The starting design is a nanobody set against an FHA domain-containing protein from Boreoeutheria, with all three of its CDR loops on the target. All structures here are models, and each change in binding is computed rather than measured.

Target: MKAYLKSADGFFVLNKSTTIGKHVDSDLVLQSSDIDNHHALIEFNETEGSFVLQDFNSRNGTFVNECHIQNVAVKLIPGDILRFGSMGLTYELVIESPPQVSPASARSRMEMRGYAGARVQGRGWR

Starting nanobody: DVQLQESGGGLVQAGGSLRLSCAASGSISGLYVLGWWRQAPGKEREFVARITNLGTTTLADSVKGRFTISIDSAENTLALQMNRLKPEDTAVYYCFAINRDDYWGQGTQVTVSS

Predicted structure:
Amino acid sequence: MKAYLKSADGFFVLNKSTTIGKHVDSDLVLQSSDIDNHHALIEFNETEGSFVLQDFNSRNGTFVNECHIQNVAVKLIPGDILRFGSMGLTYELVIESPPQVSPASARSRMEMRGYAGARVQGRGWR
Amino acid sequence: DVQLQESGGGLVQAGGSLRLSCAASGSISGLYVLGWWRQAPGKEREFVARITNLGTTTLADSVKGRFTISIDSAENTLALQMNRLKPEDTAVYYCFAINRDDYWGQGTQVTVSS
Repeated sequence: MKAYLKSADGFFVLNKSTTIGKHVDSDLVLQSSDIDNHHALIEFNETEGSFVLQDFNSRNGTFVNECHIQNVAVKLIPGDILRFGSMGLTYELVIESPPQVSPASARSRMEMRGYAGARVQGRGWR
Repeated sequence: DVQLQESGGGLVQAGGSLRLSCAASGSISGLYVLGWWRQAPGKEREFVARITNLGTTTLADSVKGRFTISIDSAENTLALQMNRLKPEDTAVYYCFAINRDDYWGQGTQVTVSS
């Protein structure tokens, strides 16, 4: 099973854990003044077999299908439309059902922008 | 405001083990992401491991299978168990935590001798 967020700018492949925010260390980096440095988290709940979105008590909110969620964890289903902050792109959760899929076609066409948590970051001298 | 204090660093021979701990001034259960970065002399900081408040762990490829990250709720600490240590693991290890803002410890030195 492969999952990603689809937006006007392309695709972002979802791994087990995806941090979202303005901070350069986020897995999905969003550039906007109304998004917190650390805004939200999407991760896969293996017990339920579904992705969960958690808002980090963001200043300007996180939205699922235009419903404001704040400091709440919600289960996502395929086709859910996400928005972070009051302005910005919307993201559609897409989950590809497997099987006929060829590994070699790992859909290089689907851009892989994720960088699995291995980042170099200066200490927070902010 | 969260204060983080690392402990457990030191000198160890290659192949050995160390356990780092990070104590937080507040409840760890109120933090969304906790983890470790390291920096060797003259090199850029390198991600090591993180754990989310929902229990999902992520480890850098260079340490996968050798390091384990965990939270001890009873002791209110984050831990990094480091096994089969190599000289290239020599670095200052920093604890970090996230609660909308990020917080960092002062670092603890780990030195692995060959």

Numbering runs sequentially along each chain, not by an antibody scheme. In CDR1, Y32 rests on target Q54 and F56 and hydrogen-bonds to target N71. In CDR2, R50 pairs with target D27, while T52 and T56 hydrogen-bond to target E43. CDR3 lies across target D36, H38 and F56, and framework residues reach target D25 and W125. Each variant is made from, and compared with, the best design so far, called the template.

What does S29D do in CDR1?

Prediction: binding is much stronger. Neither serine nor aspartate holds a steady contact, but the pose shifts: binder I28 and L34 now pack against target W125, and the L31 backbone hydrogen-bonds to it. The benefit seems indirect, perhaps through the way the loop sits. S29D joins the template.

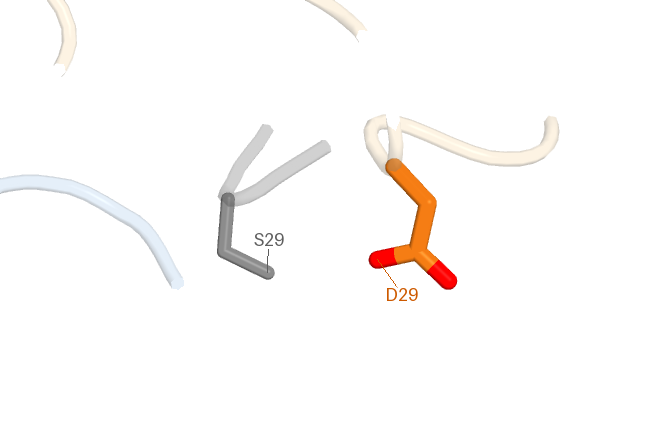
S29D with the old binder overlaid on the new pose and no target residue near enough to draw; close-ups show old side chains in gray, new ones in orange and target residues in blue. Dashes in these pictures mark polar contacts in a single prediction; only those that persist from model to model count as bonds in the text.

How does N53I fare in CDR2?

Prediction: binding is essentially unchanged. The asparagine lies against target W125, whereas isoleucine finds no lasting partner. The pose moves, breaking the L31 bond to W125 and T56 packing on target E43, at little apparent cost. The template keeps N53.

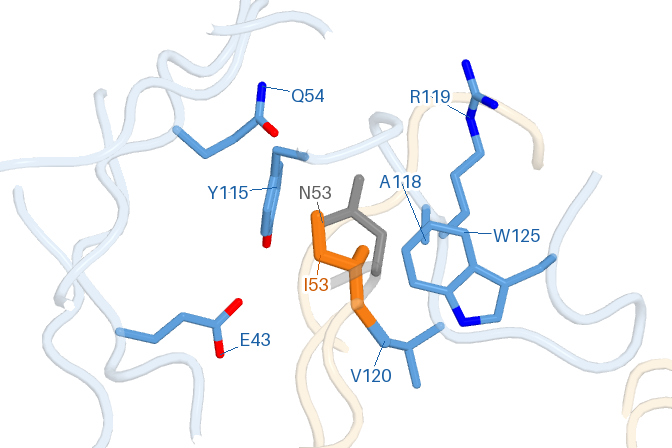
N53I among target residues including E43, Q54 and W125.

What happens with Y32E/T52I?

Prediction: the pair is very damaging, and no reliable pose emerges. Glutamate removes the ring that covers target Q54 and F56, while isoleucine lacks the hydroxyl that bonds to target E43. Either loss could be responsible, and neither substitution is kept.

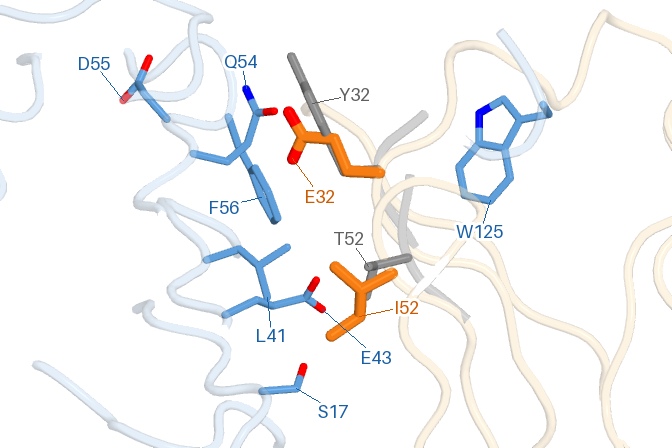
Y32E/T52I overlaid on the template's pose, near target L41, E43, Q54 and F56.

What about I28E in CDR1?

Prediction: binding is far weaker. Isoleucine packs against target W125, but glutamate makes no steady contact, and in the shifted pose binder L31 and N53 also let go of that tryptophan. A new salt bridge from R100 to target D36 does not compensate. A charged group probably suits this aromatic patch poorly, and I28 stays.

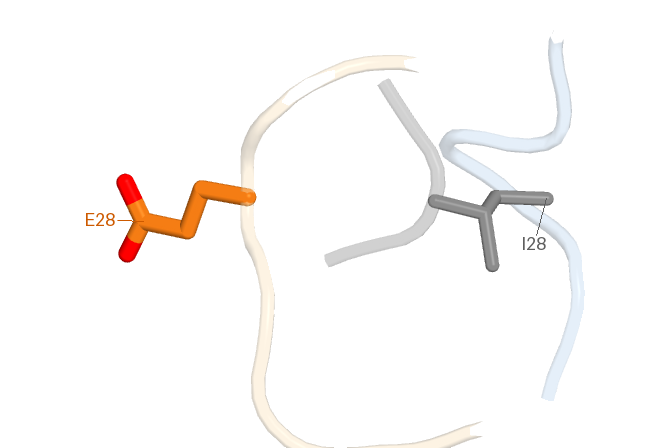
I28E with the old binder overlaid on the new pose and no target residue within drawing range.

How does the design respond to T56R/R100E?

Prediction: binding is sharply reduced, with no dependable model of the complex. T56R replaces a small hydrogen-bonding partner of target E43 with a long cation beside target K16. R100E puts a negative charge by target D36 and cannot donate arginine's bond to the target N57 backbone. The two effects cannot be separated, and both are dropped.

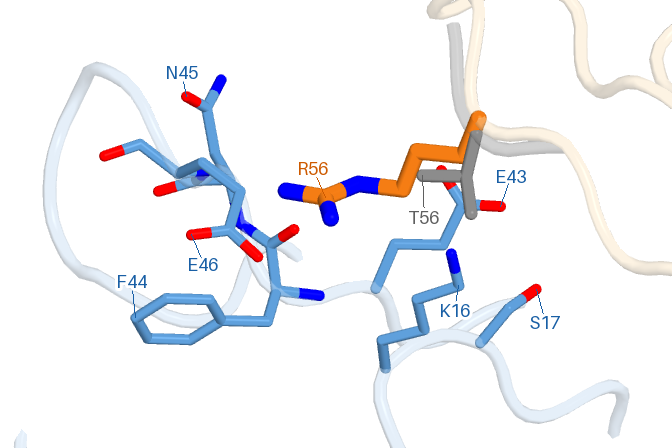
T56R overlaid on the template's pose, beside target K16, S17 and E43.

What does D102L do in CDR3?

Prediction: the substitution is highly damaging, leaving the pose uncertain. The aspartate only grazes target H23 and H38, so its contacts hardly explain the size of the loss. It may support the loop's shape or suit the polar histidines better than leucine does. D102 remains.

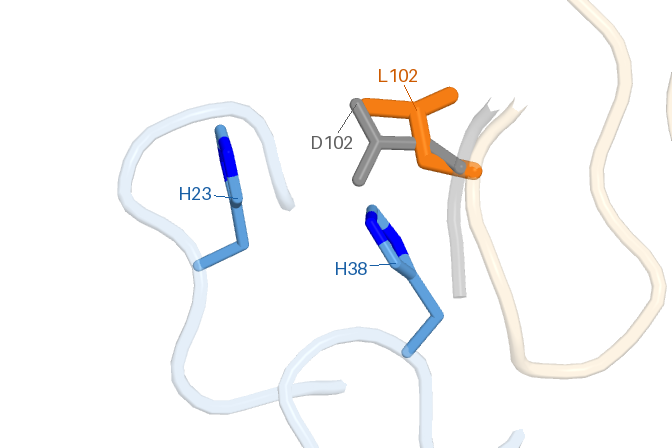
D102L next to target H23 and H38.

And L34M/D101Y?

Prediction: binding is weaker. Methionine meets target W125 as leucine does, and tyrosine, like aspartate, just brushes target H38. The losses lie elsewhere: binder I28 and L31 release W125, and T56 leaves target S17. Which substitution causes this is unclear, and the template takes neither.

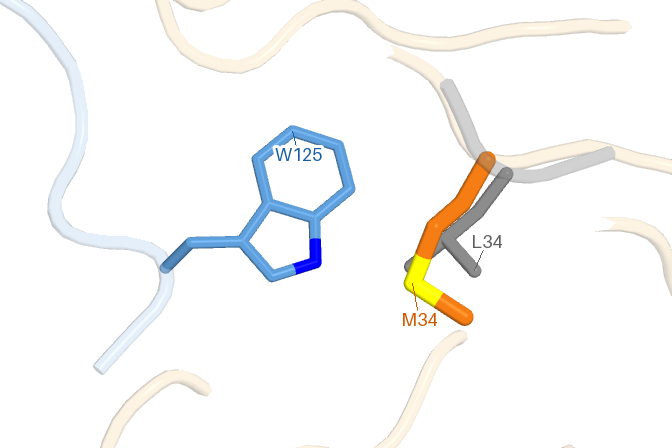
L34M alongside target W125.

What follows from D29S/Y32F?

Prediction: binding drops steeply. Phenylalanine still covers target Q54 and F56 but has no hydroxyl for target N71. With serine back at 29, the I28, L31 and L34 contacts with target W125 disappear. Undoing S29D could explain the drop by itself, so the hydroxyl's worth stays unknown. D29 and Y32 are retained.

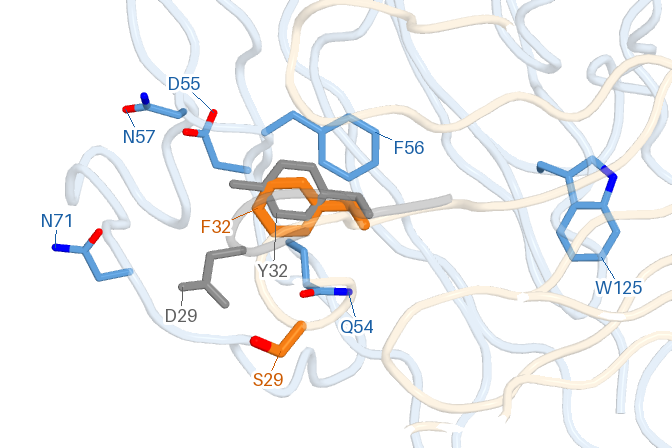
D29S/Y32F, with target Q54, F56, N71 and W125.

How does R50N/G55Y play out in CDR2?

Prediction: binding is greatly reduced, and no trustworthy pose is found. R50 bonds to the side chain and backbone of target S17 and forms a salt bridge with target D27, a job asparagine lacks the reach and charge for. Tyrosine adds bulk where glycine skims target E43. Either may matter, and the pair is set aside.

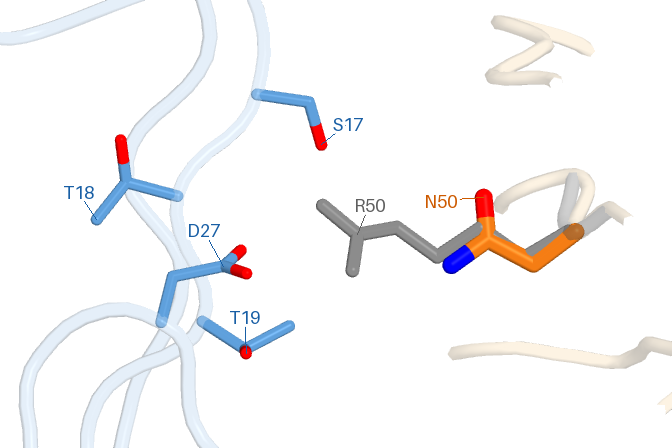
R50N overlaid on the template's pose, near target S17, T19 and D27.

What is the effect of Y32V/N99G?

Prediction: binding is much weaker, without a convincing pose. Valine can neither match the ring's coverage of target Q54 and F56 nor bond to target N71. N99 has only glancing contact with target H38 and F56, though glycine could loosen CDR3. The cause is unresolved, and the template stands.

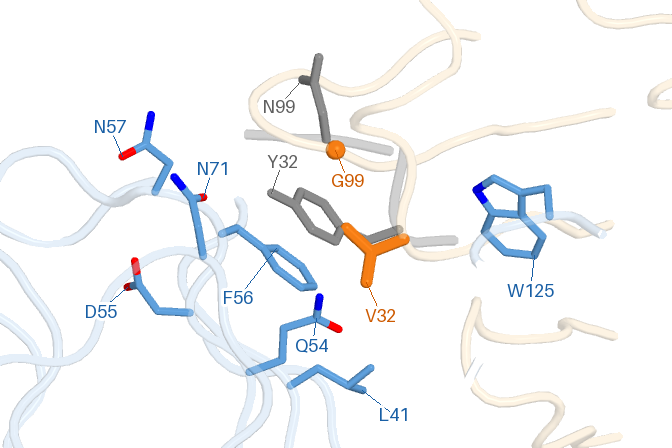
Y32V/N99G, with target Q54, F56 and N71 among the residues drawn.

What does N53Y do?

Prediction: binding is improved. Where asparagine packs only against target W125, tyrosine reaches target L41, Q54, G122, G124 and W125, and hydrogen-bonds to Q54. A large ring with a polar tip appears to bridge the folded domain and its C-terminal tail as neither asparagine nor isoleucine does. Although I28 packing on W125 and T56 packing on target E43 are lost, N53Y enters the template.

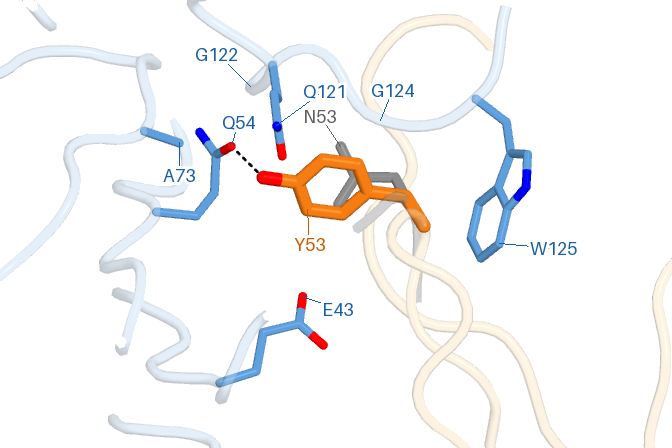
N53Y amid target Q54, G122, G124 and W125.

How does R100T fare in CDR3?

Prediction: the change is strongly damaging. Arginine lies along target D36 and R59 and bonds to the target N57 backbone. Threonine still touches D36, but loses R59 and bonds to the target F56 backbone instead. Arginine's length, and perhaps its charge near D36, seem to outweigh repulsion from R59. R100 stays.

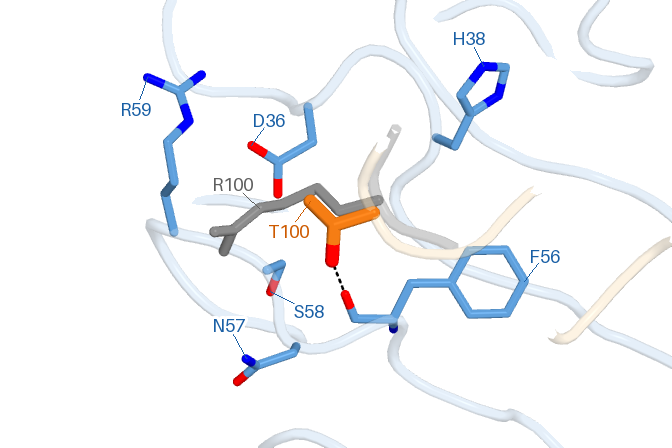
R100T beside target D36, F56, N57 and R59.

What about G30S in CDR1?

Prediction: the substitution is tolerated, with no clear gain. Glycine skirts target G124 and W125, and serine has no steady contact, suggesting little rests on either. G30 is kept.

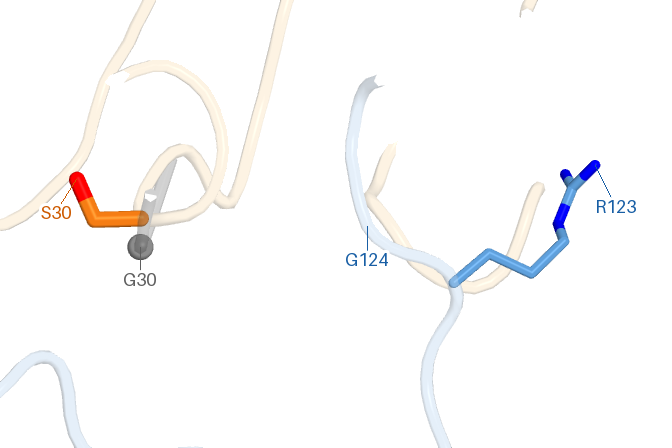
G30S near target R123 and G124.

And D101H in CDR3?

Prediction: binding stays about level. Both side chains make only marginal contact with target H38, so the negative charge here looks dispensable. The template keeps D101.

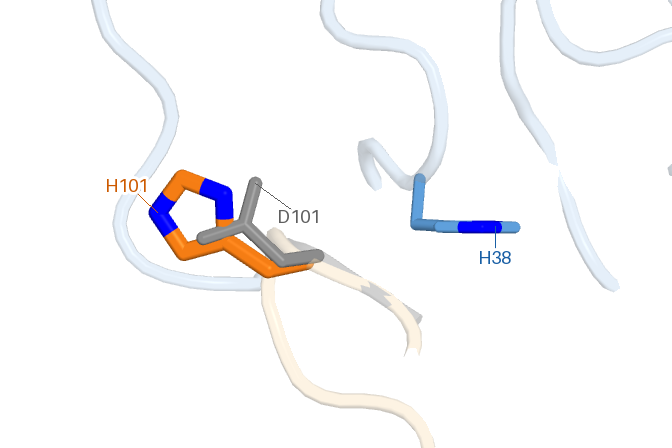
D101H next to target H38.

What happens with L31N/T57H?

Prediction: binding is far weaker. Leucine lightly touches target G124 and W125, while asparagine bonds to target Q54 and meets target V120. Position 57 loses its backbone bond to target K16. In the shifted pose, L54 gains target V52, but Y32 leaves target Q54, F56 and N71 altogether, plausibly a poor trade. Neither substitution can be singled out, and neither is kept.

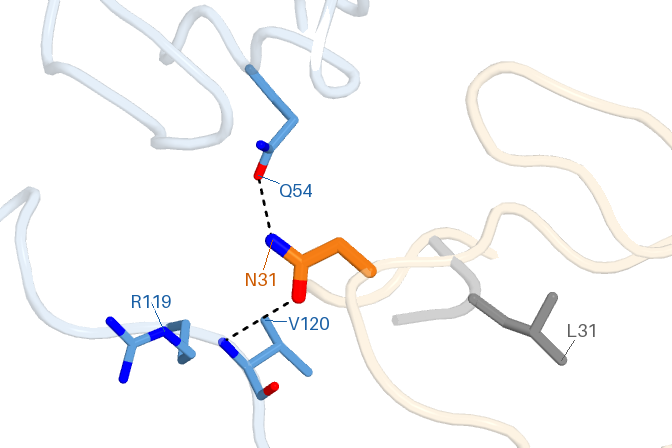
L31N with the old binder overlaid on the new pose, near target Q54, R119 and V120.

How does the design respond to L31F/L54M?

Prediction: the pair is advantageous. Position 31 goes from slight contact to a backbone hydrogen bond with target W125, and the flexible methionine adds target V52 to leucine's contact with target E43. Binder I28 packs against W125 again and bonds to it through its backbone, while R100 gains a backbone bond to target H38. The credit cannot be divided, and both join the template.

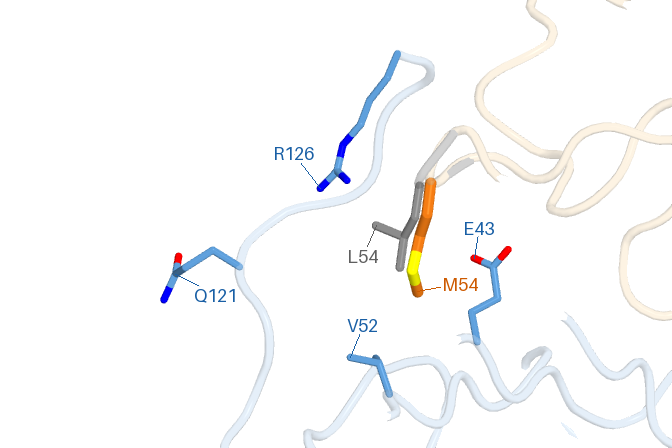
L54M with target E43, V52, Q121 and R126.

What does G30R/Y53N do?

Prediction: binding is reduced. Position 30 has no steady contact either way. Asparagine at 53 keeps the bond to target Q54 but gives up the ring's packing on target Q54, R123 and W125. Binder V33 gains target F56, but I28 loses W125 and R100 its bond to target H38. Losing the ring is a likely cause, given N53Y, though G30R may contribute. Both are discarded.

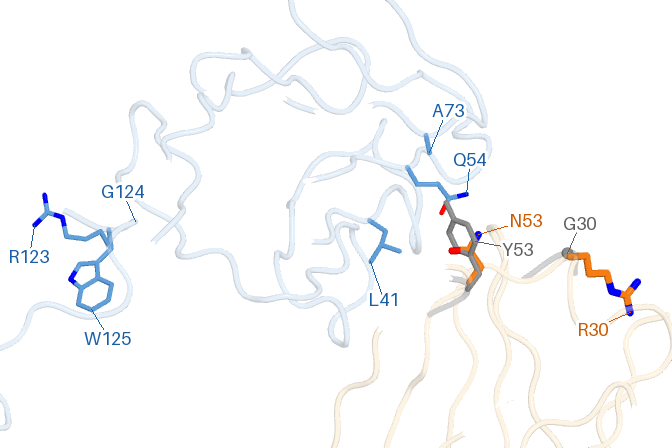
G30R/Y53N, with target Q54, R123, G124 and W125.

The best design overall is S29D/L31F/N53Y/L54M, with a confidently modelled interface and much stronger predicted binding than the start.

Its sequence: DVQLQESGGGLVQAGGSLRLSCAASGSIDGFYVLGWWRQAPGKEREFVARITYMGTTTLADSVKGRFTISIDSAENTLALQMNRLKPEDTAVYYCFAINRDDYWGQGTQVTVSS

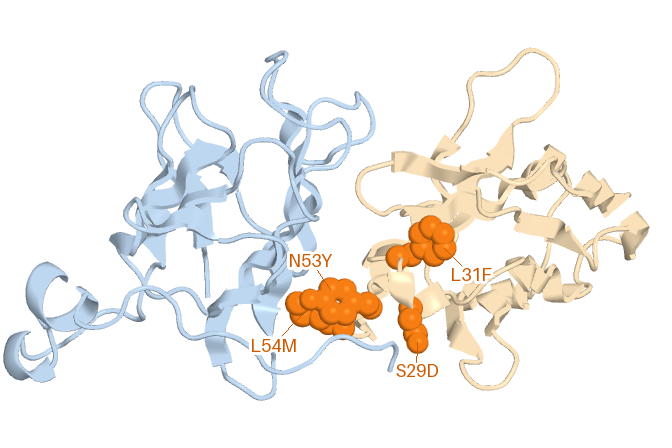
The final complex, with the target pale blue, the binder pale orange and side chains that differ from the start as orange spheres.

The predictions favor a binder that holds both the target's folded surface and W125 in its tail. Around W125 they favor hydrophobic I28 and L34, backbone bonds from positions 28 and 31, and a tyrosine at 53 that also bonds to target Q54. Aspartate at 29 appears to help indirectly. In CDR3, they favor a long arginine at 100 by target D36 and N57, and aspartate at 102 by target H38.

The models also retain aromatic Y32 over target F56, positively charged R50 at target D27, the hydroxyls of T52 and T56 at target E43, and F31 and M54, though these were only changed in pairs. Positions 30 and 101 allow some variation. The predictions argue against glutamate at 28, threonine at 100, leucine at 102, and new contacts that come at the cost of pulling Y32 off the target.